# Reading a nanobody interface, one trial at a time

The target is a protein tyrosine phosphatase family protein from Verrucomicrobiae, or possibly one domain of it: MSNLEHIRNFLRINDQLATSGMPKPEDFVAMQRSGFEVVINLALPTSDDAVSNEGELVSAQGMTYVHIPVKFEAPQTSDFERFSRMLRACDGQKVFVHCAANFRVSAFVFLHRVRHGADRSVAEQDLTRVWEPDDRWREFLNNSLLGWGLPPLQNNSP

The starting binder is a nanobody: EVQLQASGGGLVQPGGSLRLSCAASGITSRPLLPSWYRQAPGKQREVVATITSLGRTNYQDSVEGRFTISRDMAKNTVYLQMNSLKPEDTAVYFCNAWIFEGGLKEYWGQGTQVTVSS

The site spans helices and loops of the target. It offers aromatic residues such as Phe72, Phe103 and Trp131, acidic ones such as Asp48, Asp49 and Glu132, and basic ones such as Arg8 and Arg129. Numbering runs sequentially along each chain, not by an antibody scheme, and the nanobody's binding loops are called CDR1, CDR2 and CDR3.

Every verdict on binding here comes from scoring a predicted structure, so nothing is measured. Each trial mutates the current lead, the best design so far. At first this is the starting nanobody, whose position on the target is uncertain.

## 1. G55N

Problem: What happens when G55N gives a flexible CDR2 glycine a polar side chain?

Solution: The design scores about level with the current lead, and Gly55 stays. Neither version docks reliably, so there are no contacts to compare.

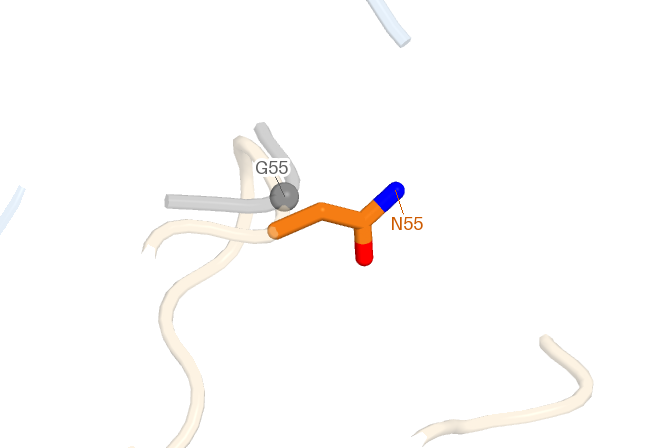
G55N has no target residue close enough to draw; in the close-ups, old side chains are gray, new ones orange and target residues blue. These views use one predicted model apiece and draw its polar contacts as dashes; the text counts only contacts that most of the models share.

## 2. K105N

Problem: K105N swaps a positive CDR3 side chain for a shorter, neutral amide. Does it matter?

Solution: The score hardly moves, and the mutation is dropped. The placement is uncertain with either residue, so we learn little about what this charge could do against the target.

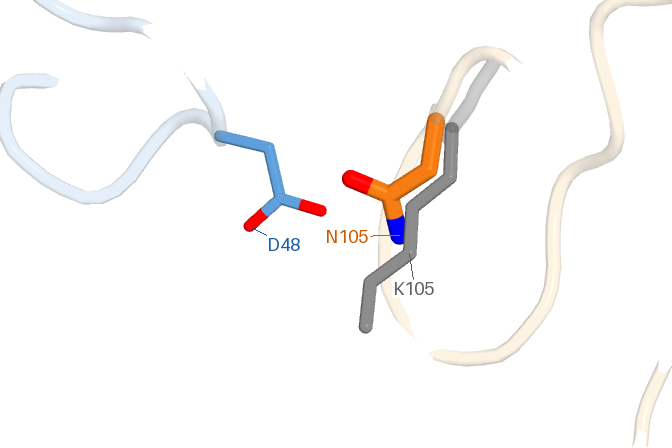
K105N is shown with the target's Asp48.

## 3. R56I

Problem: How does CDR2 respond when R56I replaces a long, charged arginine with a branched hydrocarbon?

Solution: This variant scores below the current lead, so Arg56 remains. Isoleucine gives up both charge and side-chain hydrogen bonding, but without a dependable pose we cannot tie the loss to a target partner.

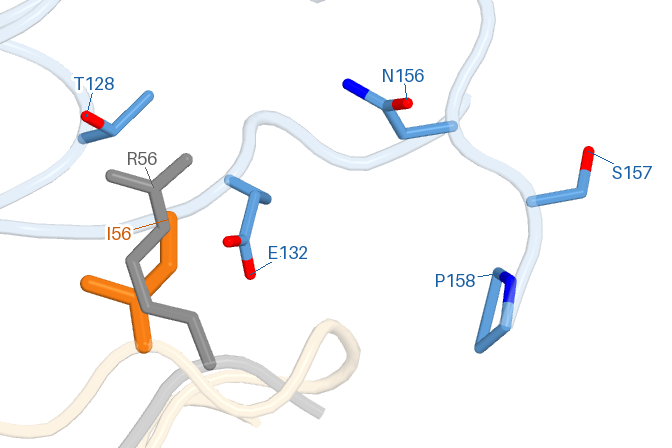
R56I is shown with the target's Thr128, Glu132, Asn156, Ser157 and Pro158.

## 4. L33F and R56S

Problem: L33F puts an aromatic ring in CDR1, while R56S makes a CDR2 side chain small and neutral. What is the net effect?

Solution: Together they score below the current lead and are discarded. The docking remains unresolved. Losing Arg56 may contribute, as in trial 3, but the two effects cannot be separated.

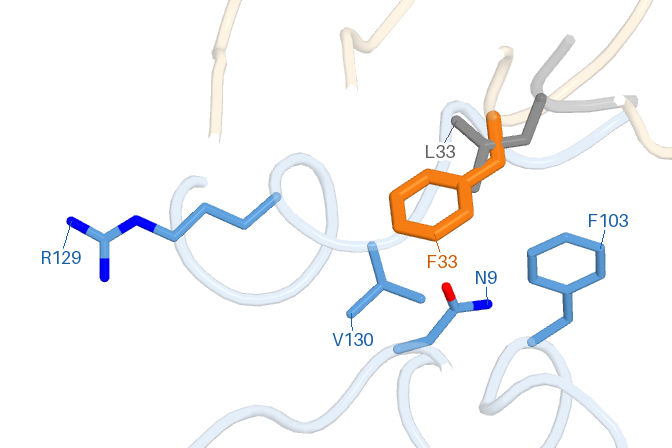
L33F is shown with the target's Asn9, Phe103, Arg129 and Val130.

## 5. L104Y

Problem: What does a larger, hydroxyl-bearing ring do in CDR3, as in L104Y?

Solution: Tyrosine scores below leucine, and Leu104 is retained. Neither design has a trustworthy placement, so contacts do not explain the drop.

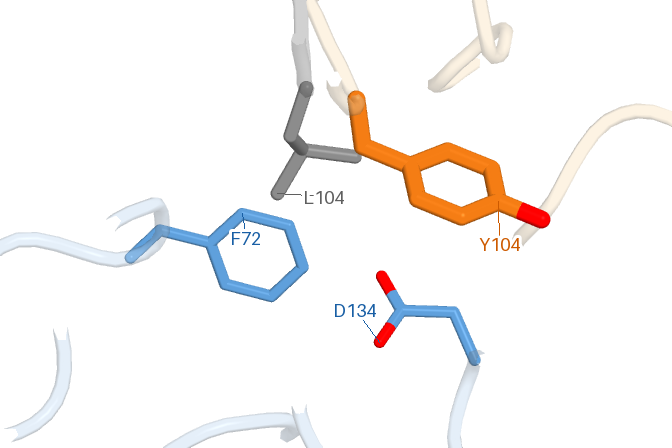
L104Y is shown with the target's Phe72 and Asp134, with the old binder laid onto the new pose.

## 6. R56L and W98S

Problem: R56L removes a charge from CDR2, and W98S removes a large ring from CDR3. How does the pair fare?

Solution: It falls below the current lead, and neither mutation is kept. This is another loss without Arg56, but serine also gives up much of tryptophan's nonpolar surface. With no settled pose, either could be responsible.

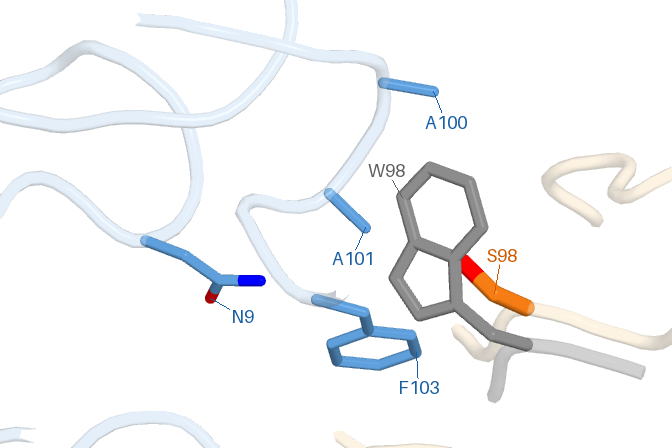
W98S is shown with the target's Asn9, Ala100, Ala101 and Phe103.

## 7. L54F and L104I

Problem: L54F in CDR2 and L104I in CDR3 alter shape while staying hydrophobic. What follows?

Solution: The score lands below that of the current lead, so both leucines stay. The model still cannot place the binder firmly, and the cause is unclear.

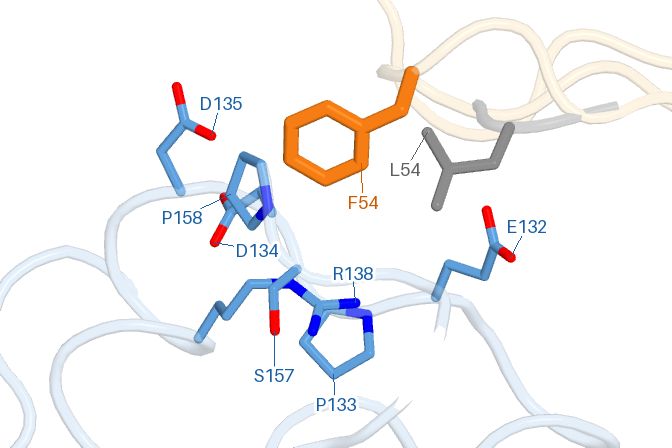
L54F is shown with the target's Glu132, Pro133, Asp134, Asp135, Arg138, Ser157 and Pro158.

## 8. E106D

Problem: E106D keeps a negative charge in CDR3 but shortens the side chain by one carbon. Does the prediction change?

Solution: The mutant scores above the current lead and takes its place. Where the Glu106 design had no reliable placement, the binder now adopts a defined pose, with Asp106 forming a salt bridge to the target's Arg8.

The target's Asp49, a like charge, also lies close. Since glutamate is negative too, charge alone cannot explain the gain. The shorter side chain plausibly holds its carboxylate in a better position for Arg8.

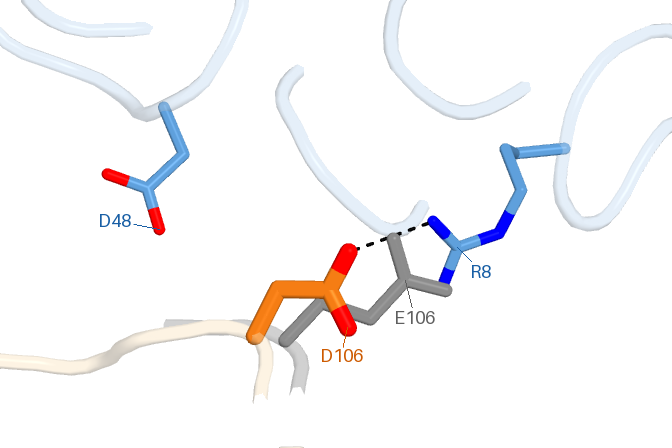
E106D is shown with the target's Arg8 and Asp48.

## 9. F100N and D106Y

Problem: Within CDR3, F100N removes an aromatic ring and D106Y installs one in place of an acid. What results?

Solution: The design scores far below the current lead and is set aside. The binder's Phe100 had rested against the target's Phe72 and Glu73, and Asp106 had paired with the target's Arg8. With both replaced, the defined pose disappears. Lost packing, the lost salt bridge or both could account for it.

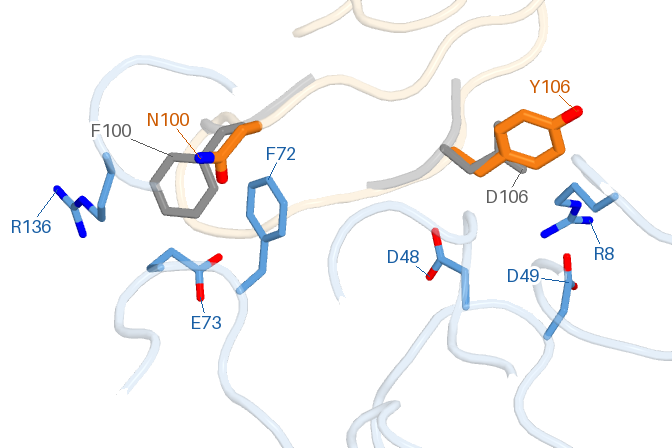
D106Y and F100N are shown with the target's Arg8, Asp48, Asp49, Phe72, Glu73 and Arg136.

## 10. L54Y and R56Q

Problem: How does CDR2 do with two neutral, polar substitutions, L54Y and R56Q?

Solution: The current lead stands, as this pair scores below it. The binder's Leu54 lay against the target's Glu132, Asn156 and Pro158, with a backbone hydrogen bond to Glu132. Tyr54 keeps the packing and adds the target's Ser157, but loses that bond. Arg56 had hydrogen-bonded to the backbone of the target's Thr128, whereas Gln56 only grazes Thr128, Arg129 and Glu132.

The binder's Thr52 also loses its hydrogen bond to Glu132. Elsewhere, its Leu32 gains contact with the target's Trp131, and its Lys105 forms a salt bridge with the target's Asp48. The lost CDR2 hydrogen bonds seem to outweigh these gains, though neither mutation can be singled out.

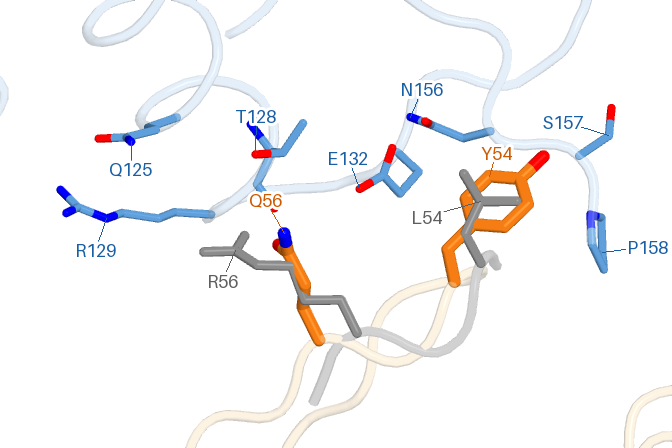
L54Y and R56Q are shown with the target's Gln125, Thr128, Arg129, Glu132, Asn156, Ser157 and Pro158.

## 11. N58D and D106N

Problem: N58D adds a negative charge to CDR2, and D106N removes one from CDR3. What does relocating the charge do?

Solution: It sends the score far below the current lead, and both mutations are dropped. The binder's Asn58 had only brushed the target's Arg129, while Asp106 held the salt bridge to the target's Arg8. The mutant no longer docks convincingly.

Asparagine is about the size of aspartate but cannot form a salt bridge. Along with trials 8 and 9, this suggests that position 106 needs both a short reach and a negative charge, although N58D may share the blame.

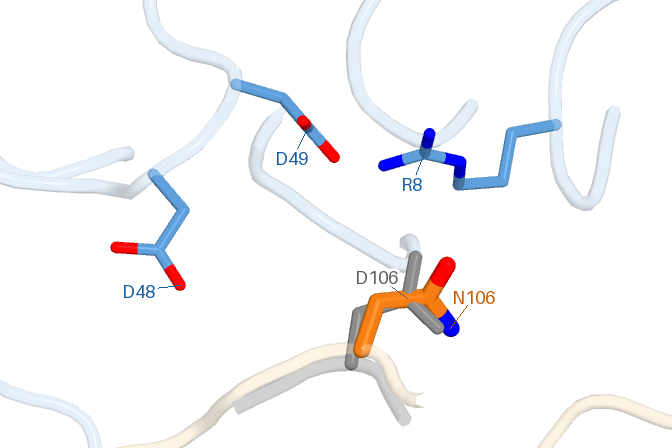
D106N is shown with the target's Arg8, Asp48 and Asp49.

## 12. L33G

Problem: What if L33G removes a CDR1 side chain altogether?

Solution: Glycine scores below leucine, so Leu33 is kept. The leucine packs against the target's Phe103, which Gly33 scarcely reaches. The binder's Leu32 picks up contact with the target's Trp131, apparently too little to compensate. The likely cost is lost hydrophobic cover over Phe103, perhaps along with a looser loop.

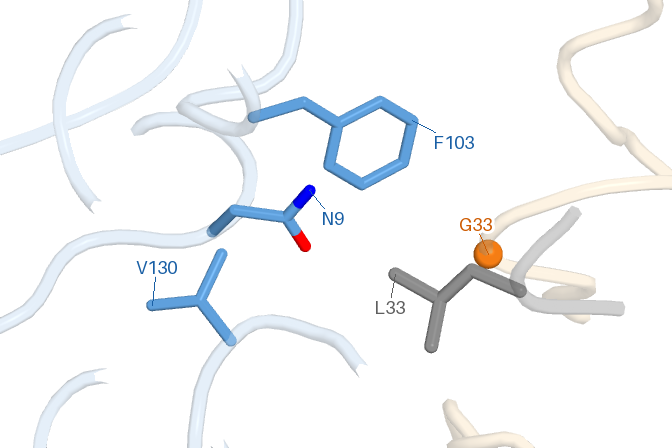
L33G is shown with the target's Asn9, Phe103 and Val130.

## 13. L54R

Problem: L54R trades a hydrophobic CDR2 side chain for a long, positive one. Which scores higher?

Solution: Arginine scores above leucine, and this design becomes the current lead. Like Leu54, Arg54 packs against the target's Glu132 and Pro158 and keeps the backbone hydrogen bond to Glu132. At the target's Asn156, packing gives way to a hydrogen bond with the backbone.

Arginine's hydrocarbon stem can stand in for leucine while its tip donates hydrogen bonds. That combination probably outweighs having the target's positive Arg138 nearby.

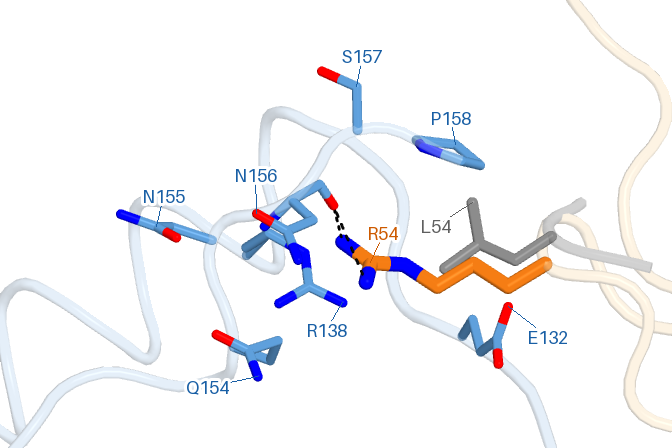
L54R is shown with the target's Glu132, Arg138, Gln154, Asn155, Asn156, Ser157 and Pro158.

## 14. L32Y

Problem: How does CDR1 take L32Y, which brings a ring and a hydroxyl?

Solution: The result scores below the current lead, and Leu32 stays. Both leucine and tyrosine sit against the target's Phe72, Phe103 and Trp131, and Tyr32 adds packing and a hydrogen bond with the target's Asp134. The binder's Arg56 also ceases to lie near the target's like-charged Arg129.

These changes look favorable, so the contacts do not explain the loss. An extra hydrogen bond does not guarantee better predicted binding.

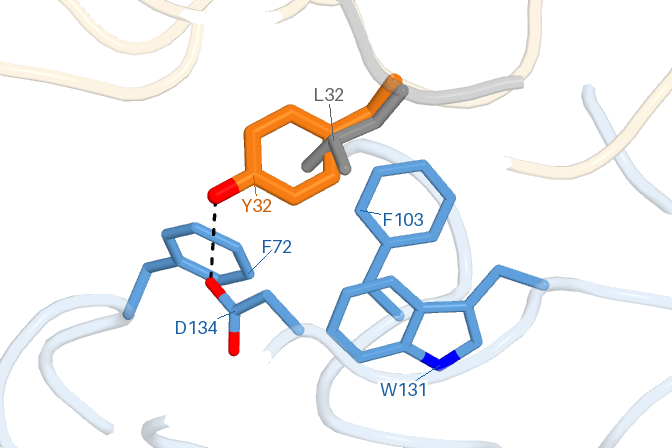
L32Y is shown with the target's Phe72, Phe103, Trp131 and Asp134.

## 15. I99L and K105R

Problem: I99L and K105R are both conservative CDR3 mutations. What do they do together?

Solution: They score above the current lead, and both are carried forward. Position 99 has no consistent target contact with either side chain. The binder's Lys105 packed against the target's Asp48, and Arg105 keeps that contact while adding a salt bridge.

Arginine's flat, charged tip pairs well with a carboxylate, which makes K105R the more obvious explanation. It is not tested alone, however, and Leu99 could help by shaping the loop.

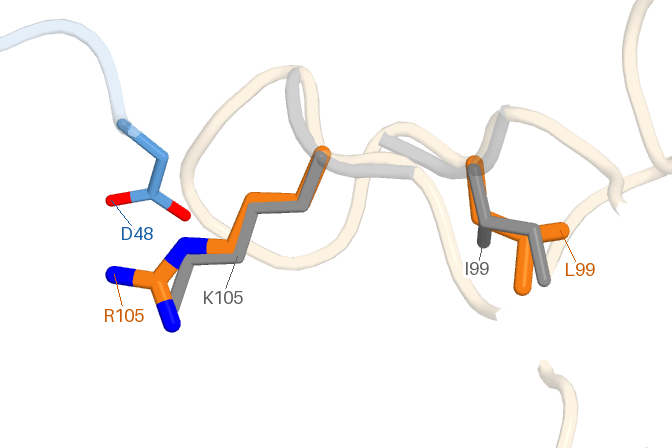
K105R and I99L are shown with the target's Asp48.

## What this target wants

The best design overall carries L54R, I99L, K105R and E106D: EVQLQASGGGLVQPGGSLRLSCAASGITSRPLLPSWYRQAPGKQREVVATITSRGRTNYQDSVEGRFTISRDMAKNTVYLQMNSLKPEDTAVYFCNAWLFEGGLRDYWGQGTQVTVSS

It scores far above the start, although its predicted interface is only moderately confident.

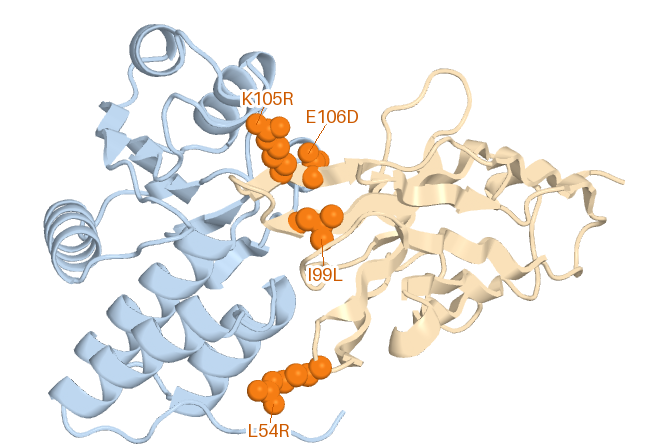
The whole final complex shows the target in pale blue and the binder in pale orange, with side chains that differ from the start as orange spheres.

The predictions favor a hydrophobic center. The binder's Leu32 and Leu104 cover the target's Phe72 and Phe103, and its Leu33 also meets Phe103. The binder's Phe100 lies against the target's Phe72 and Glu73, while its Trp98 contacts the target's Arg8, Ala100, Ala101 and Phe103. Bigger is not necessarily better: tyrosine at binder position 32 or 104 lowers the score, as does shrinking position 33 to glycine.

In CDR3, the predictions favor complementary charges: a short acid at 106 for the target's Arg8 and, less certainly, arginine at 105 for the target's Asp48.

In CDR2, they favor hydrogen bonding around the target's Glu132, which the binder's Thr52 and Arg54 both engage. In the final model, Arg54 also bonds to the target's Asn155, while Arg56 bonds to the target's Thr128 and forms a salt bridge with Glu132.

Above all, the predictions argue against giving up Arg56 or, once it is in place, Asp106. Every design that replaces either scores below the lead it comes from, though most of those carry a second mutation.